# Fitting a minibinder to an SMI1/KNR4 family protein

The target is an SMI1/KNR4 family protein from Actinomycetes: MNEHAFPPALADLAKYGSSSHPEFQMYEEFEAPEETAWWFRLWTGNDEVDGREFRFFCMEGAGGYTGLWLTREGRPLEAQPVVYLGSEGEIAVMASDVGSFLWLLAQGWGPHEVTEEREPGPVDPDLVRIAERNAPGGRREPAAIVRQAREEFPHFTEVIGAMCR

The starting design is an 89-residue minibinder: GKENRRGKKLKFLRRVLDAVRDLDYDGPEADRYFRKIEPILRKFVRRLGDPELEEMYEELEELIENDGDNEEIQEAAIRIIEELIEAIQ

Predicted complex (target, then binder):
């Protein structure tokens, strides 16, 4: 099995992104380790880290990266928290797992809505279908999804900050 | 503060500049790295709103989309980053 292949929920999202929204640049699979290391060293300013704690799956049109933080040892990829590292230094836990992340996106909450408190986009029916398929019964208010993620992973900003030079 | 954010932006852009200058544009992964840098430059150029910089970015975007010469892409990216740093400082 391709170790860089997306799990089903991210594969579903990738099919949607590649066909409908050119500025939503889902990868076709997780980044290769050497590409992640190059970017992560650039982002942190630290040549001694390589970002292997992450699996990045999306670069959005403002140069920010969204990925899985592999902090839940032994758990499947879809159970890992979804995080965002923005090109202006934004650091956020977006959601506690992939399913919750899909429900954020479906309700118009991308990284900018989480990090900049922008007004959300409209509910997207296609993303609702993807979220229902992959996380049935998981719909919650977007603010509650983000708050839960921050409460569950309260040290993420410190973890990242400790790596920055 | 706002001055802290500007300083962090300049520090990051200088790292991006060094990384782009150090890229081997003939290397097997150069295209991937240029594609990572492009959206970062788009964000900074769009935020600044300088028409001349916007034209420079559109030229870079066209080079990348048309699989243009990698040396030319590298030179265009360097020029944009240098202008961004100058404008922000």
């Amino acid at each position: 099995m391709n170790e860089h292949a997306f799990p089903p929920a991210l594969a579903d999202l990738a099919k949607y992104g590649s066909s409908s929204h050119p500025e939503f640049q889902m990868y076709e699979e997780f980044e290769a380790p050497e590409e992640t290391a190059w970017w992560f060293r650039l982002w942190t300013g630290n040549d001694e880290v390589d970002g292997r704690e992450f699996r990045f799956f999306c670069m959005e049109g403002a140069g920010g990266y969204t990925g899985l933080w592999l902090t839940r040892e032994g758990r499947p990829l879809e159970a890992q928290p979804v995080v965002y590292l923005g090109s202006e230094g934004e650091i956020a836990v977006m959601a506690s797992d992939v399913g919750s992340f899909l429900w954020l996106l479906a309700q118009g909450w991308g990284p900018h809505e989480v990090t900049e408190e922008r007004e959300p986009g409209p509910v997207d029916p296609d993303l609702v279908r993807i979220a229902e398929r992959n996380a049935p019964g998981g719909r919650r208010e977007p603010a509650a999804i983000v708050r839960q993620a921050r409460e569950e992973f309260p040290h993420f900003t410190e973890v990242i900050g400790a790596m920055c030079r | 503060g706002k001055e802290n954010r500007r300083g962090k932006k300049l520090k990051f852009l200088r790292r991006v500049l060094d990384a782009v200058r150090d890229l081997d544009y003939d290397g097997p992964e150069a295209d991937r790295y240029f594609r990572k840098i492009e959206p970062i430059l788009r964000k900074f150029v769009r935020r600044l709103g300088d028409p001349e910089l916007e034209e420079m970015y559109e030229e870079l975007e066209e080079l990348i989309e048309n699989d243009g010469d990698n040396e030319e892409i590298q030179e265009a990216a360097i020029r944009i980053i240098e202008e961004l740093i100058e404008a922000i400082q």

On the target, a helix presents the hydrophobic side chains W38, L42 and W43, near loops around G61 and S87. Acidic residues come in two groups, E31 with E35, and E88 with E90 and E116. The binder meets this surface with its helices 1 and 2.

Nothing here is measured: structures are computed, and every effect on binding reflects how a prediction model rates the interface. Each trial makes one or more swaps in the template, the best binder design so far.

## The target's loops and the patch around E88

Trial 1: What does R42H + F44Y do on helix 2?

Prediction: Predicted binding is essentially unchanged, and the template stays. Binder H42 gives up the arginine's hydrogen bond to the backbone of target G61. Binder Y44 still rests against target E88 and adds a hydrogen bond to the S87 backbone. The changes may cancel, or neither may matter much.

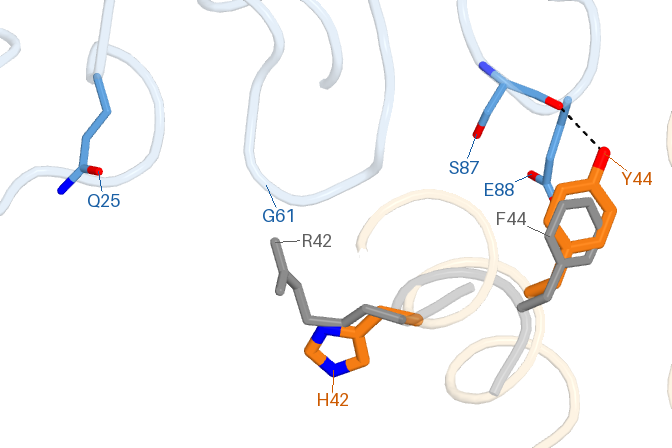
R42H + F44Y, with old side chains in gray, new ones in orange, and target Q25, G61, S87 and E88 in blue. The close-ups each come from a single predicted structure, whose polar contacts are dashed; the text counts only contacts that most of the models share.

Trial 2: How does F12L + R15E + K43D fare?

Prediction: Predicted affinity decreases sharply, and the swaps are dropped. In the template, binder F12 touches target L42 and S87, binder R15 hydrogen-bonds to the target backbone at L42 and W43, and binder K43 forms salt bridges with target E88 and E90. The variant cannot be placed reliably. Repulsion between the new aspartate and those glutamates is one plausible cause.

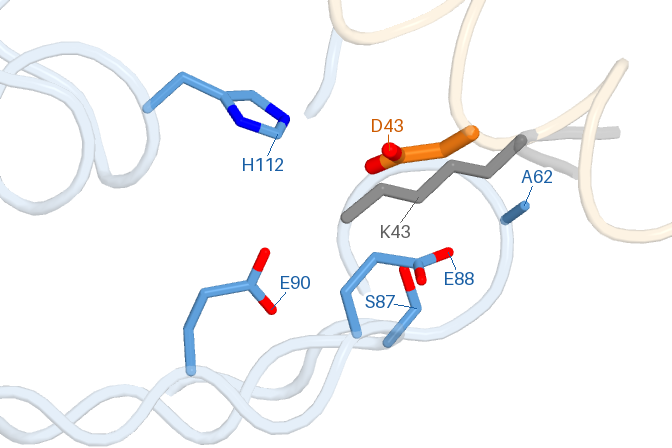
K43D beside target E88, E90 and H112.

Trial 3: What about the uncharged replacements R15Q + K43I?

Prediction: Predicted affinity is far lower, so the template stands. Again no dependable bound arrangement emerges. Since no acid is added, losing the arginine's backbone bonds, the lysine's salt bridges or both may be damaging enough.

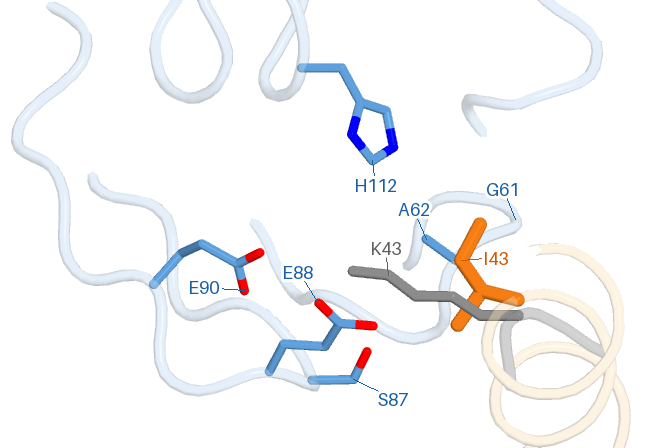
K43I with target A62, E88 and E90.

Trial 4: What follows from Y33Q + R42K + F44H?

Prediction: Predicted binding is about the same, and nothing carries forward. Binder Q33 lies against target W38, as the tyrosine does. Echoing trial 1, binder K42 loses the bond to target G61, while binder H44 gains one to the backbone of target S87. These positions appear fairly tolerant.

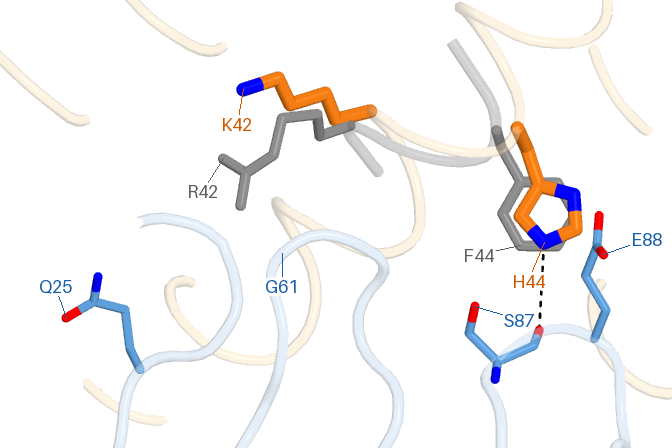
R42K + F44H near target G61, S87 and E88.

Trial 5: Where does F12M + P39M + K43R leave the design?

Prediction: Predicted affinity holds roughly level, leaving the template in place. Binder M12 adds contact with target W43, and binder M39 touches target Q25, M59 and G61, where proline touches M59 and G63. Binder R43 keeps the lysine's salt bridges and also reaches target Y84, H112 and E116. Losses elsewhere, including backbone hydrogen bonds to target L42 and G61, may offset these gains.

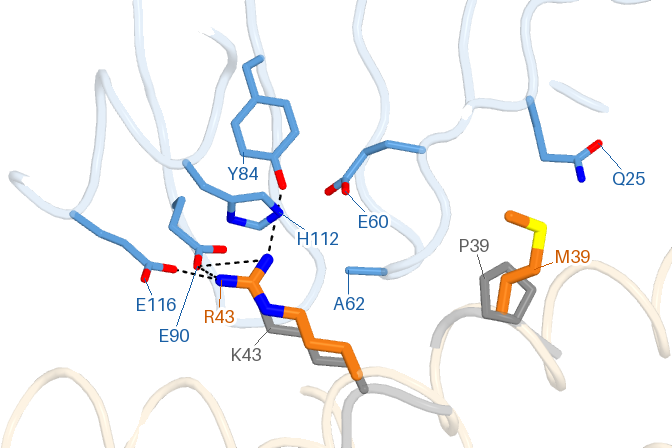
P39M + K43R among target Q25, Y84, E90, H112 and E116.

## The target helix bearing E35 and W38

Trial 6: What happens with K36M alone, on helix 2?

Prediction: Predicted binding is reduced, so lysine stays. Binder K36 lays its hydrocarbon stem along target W38 and M59, while its charged tip pairs with target E31 and E35 and hydrogen-bonds to Y65. Methionine nestles against target E35, W38 and W39 but makes none of those polar bonds, suggesting that hydrophobic contact alone is not enough here.

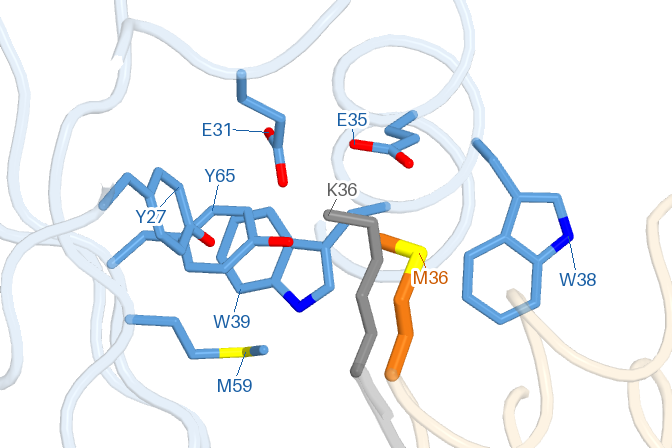
K36M facing target E31, E35, W38 and Y65.

Trial 7: How does K36L + I37V compare with the template?

Prediction: Predicted affinity is much lower, and both swaps are discarded. Binder L36 and V37 still touch target W38, but the lysine's polar bonds are gone, the binder shifts, and its V16 leaves target L42. The missing charge probably contributes, though the effects of leucine's branching and the smaller valine cannot be separated.

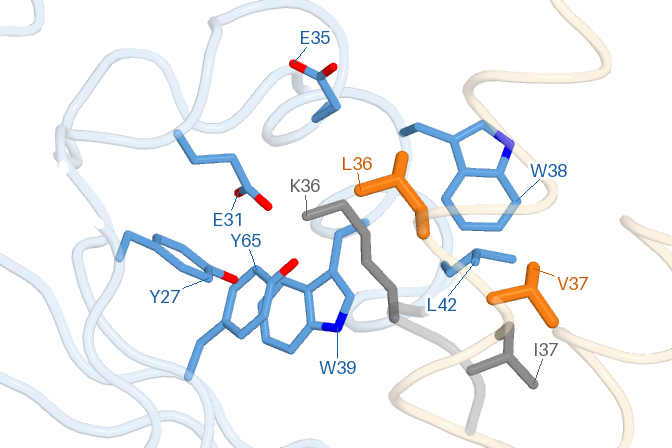
K36L + I37V alongside target E35, W38, L42 and Y65.

Trial 8: What is the effect of Y33H?

Prediction: Predicted affinity increases, and this design becomes the template. Both rings sit against target W38, so the contacts do not explain the gain. The smaller histidine may simply fit better beside the tryptophan.

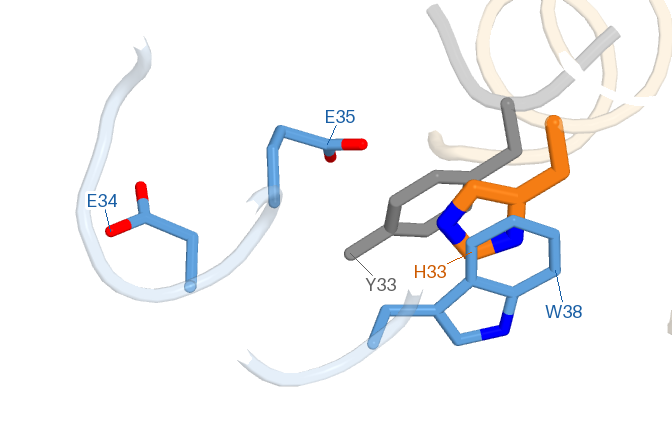
Y33H next to target E34, E35 and W38.

## The hydrophobic surface around target L42

Trial 9: What comes of K11R + A19L + I37E?

Prediction: Predicted binding is greatly reduced, and the template is retained. Before the swaps, binder K11 and A19 only graze target R165 and L42, respectively, while binder I37 leans on target W38. The variant has no trustworthy placement. Putting a carboxylate against tryptophan could be costly, as could crowding from the larger leucine.

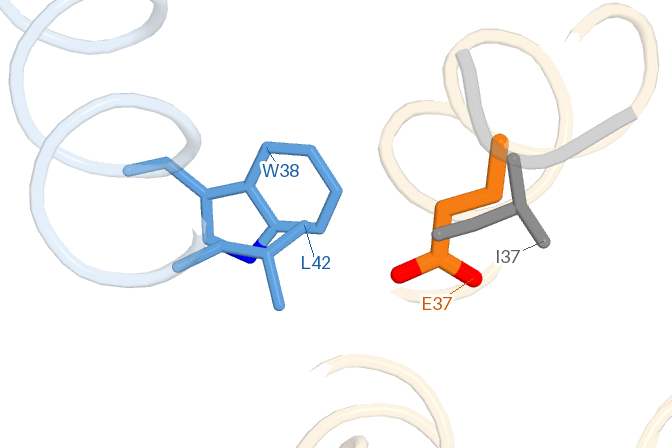
I37E with target W38 and L42.

Trial 10: How does the design respond to V16Q + I40F?

Prediction: Predicted affinity decreases steeply, and neither swap is kept. The template's V16 meets target L42, and its I40 meets target S87, but where the variant sits is uncertain. Polar glutamine may suit a leucine neighbour poorly, or the rigid phenyl ring may lack room.

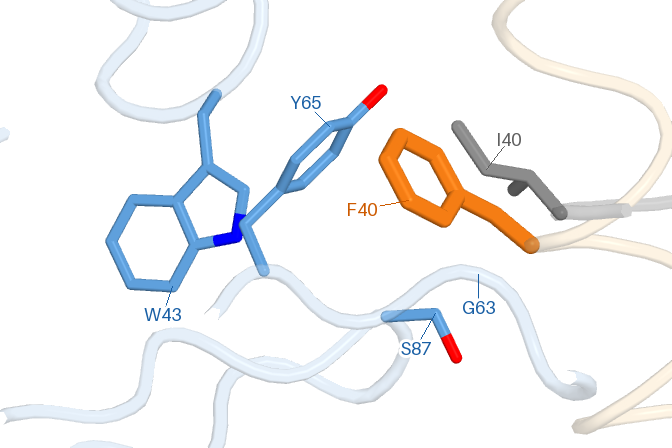
I40F amid target W43, G63, Y65 and S87.

Trial 11: What does F12I + I40M do across the two helices?

Prediction: Predicted affinity is far higher, and both swaps join H33 in the template. Binder F12 contacts target L42 and W43 in the outgoing template, whereas I12 contacts W43 and E88. Binder M40, like the isoleucine, touches target S87. Nearby, binder P39 gains a backbone-to-backbone hydrogen bond with target G63, and binder F44 reaches target S87. A smaller side chain paired with a flexible one may let the helices settle better, but neither swap can be credited alone.

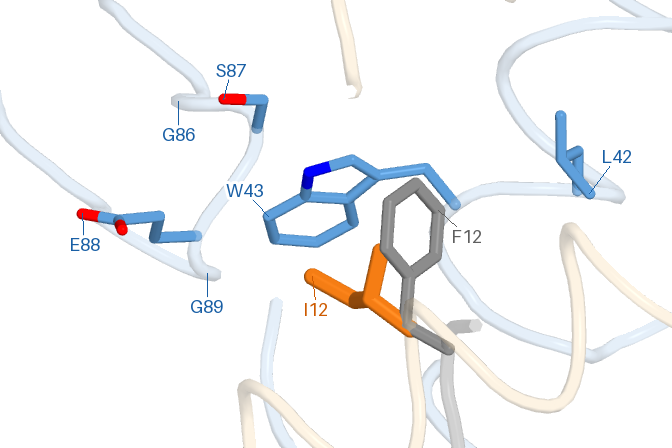
F12I near target L42, W43, S87 and E88.

## Along the G63 and S87 loops of the target

Trial 12: What is the result of K9R + P39K + L53I?

Prediction: Predicted binding is improved, and all three swaps enter the template. Binder R9 preserves the salt bridge to target E88. Binder K39 keeps the backbone bond to target G63, without proline's packing there. Position 53, on binder helix 3, has no lasting target contact either way. Elsewhere, binder H33 gains a hydrogen bond to target E35, and binder A19 replaces V16 against target L42. Extra positive charge near an acidic surface may help, but the cause is unresolved.

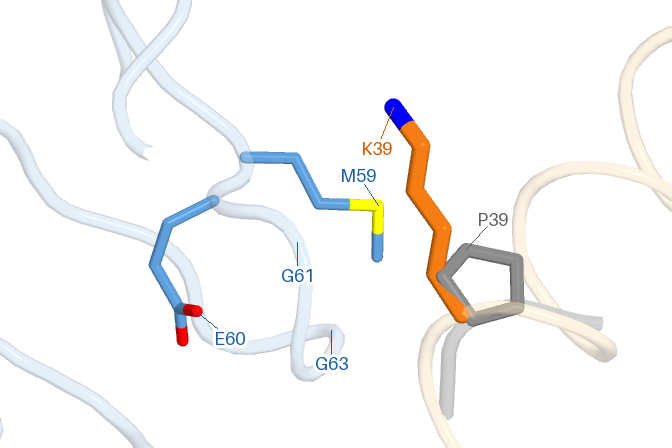
P39K beside target M59, E60, G61 and G63.

Trial 13: How does I12W + K43R turn out?

Prediction: Predicted affinity is much lower, so the template stands. Binder I12 sits against target W43 and G89, while W12 spreads over L42, W43 and S87 and bonds to the S87 backbone. Binder R43 adds a salt bridge to target E88 and a hydrogen bond to H112. However, binder K39 loses its bond to target G63, and binder F44 leaves target S87. Because K43R is tolerated in trial 5, tryptophan's bulk is the likelier cause, although the surrounding residues differ.

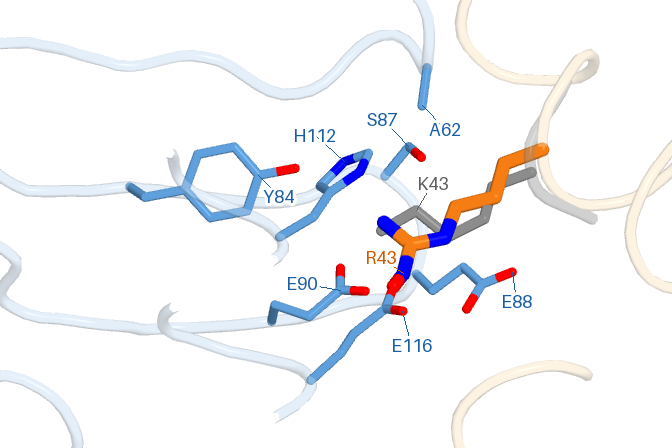
K43R with target E88, E90, H112 and E116.

Trial 14: What does R42K do by itself?

Prediction: Predicted binding is practically unchanged, and arginine remains. In this template, binder R42 forms a salt bridge with target E23, whereas lysine only brushes target G61 and A62. Binder K39 also loses its bond to target G63, so neither interaction seems essential.

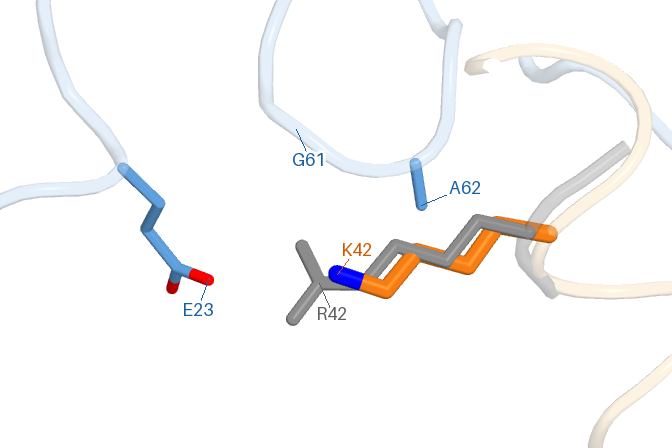
R42K near target E23, G61 and A62.

Trial 15: What happens with R9Q + M40K?

Prediction: Predicted affinity decreases, and the swaps are set aside. Binder Q9 trades the salt bridge with target E88 for a hydrogen bond. The template's M40 now lies against target L42 and G63, while K40 instead bonds to the S87 backbone. Binder I12 and R15 also lose contact with target W43 and T44, respectively. Removing a charge pair and introducing charge into a hydrophobic spot could each contribute.

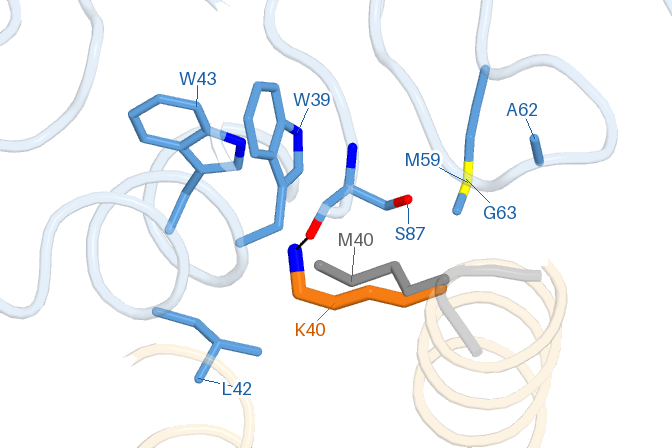
M40K among target L42, W43, G63 and S87.

## The whole interface

The best design carries K9R + F12I + Y33H + P39K + I40M + L53I: GKENRRGKRLKILRRVLDAVRDLDYDGPEADRHFRKIEKMLRKFVRRLGDPEIEEMYEELEELIENDGDNEEIQEAAIRIIEELIEAIQ

Its predicted affinity is far higher than the starting design's, and its interface is modelled with confidence.

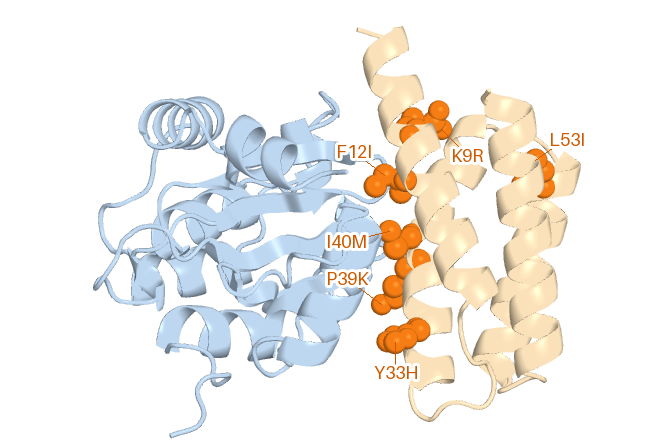
The final complex, with the target in pale blue, the binder in pale orange, and side chains that differ from the start as orange spheres.

## What this target wants from a binder

The predictions favor positive side chains facing both acidic patches. The clearest case is binder K36, which combines packing against target W38 with polar bonds to E31, E35 and Y65. Binder R9, K43 and R47 serve the target's E88, E90 and E116 patch, and binder R15 donates hydrogen bonds to the target backbone. The evidence for positions 9, 15 and 43 comes from combined swaps, and that for 47 from contacts alone.

Against the target's W38, L42 and W43, the predictions favor medium-sized hydrophobic residues, namely binder I12, I37 and M40, along with histidine over tyrosine at 33. Binder positions 42 and 44 look more forgiving.

They argue against removing the positive charge at binder position 36, or at 15 and 43 together. More tentatively, they disfavor charge at 37 or 40, tryptophan at 12 and phenylalanine at 40. Extra contacts from a larger side chain do not by themselves mean higher predicted affinity.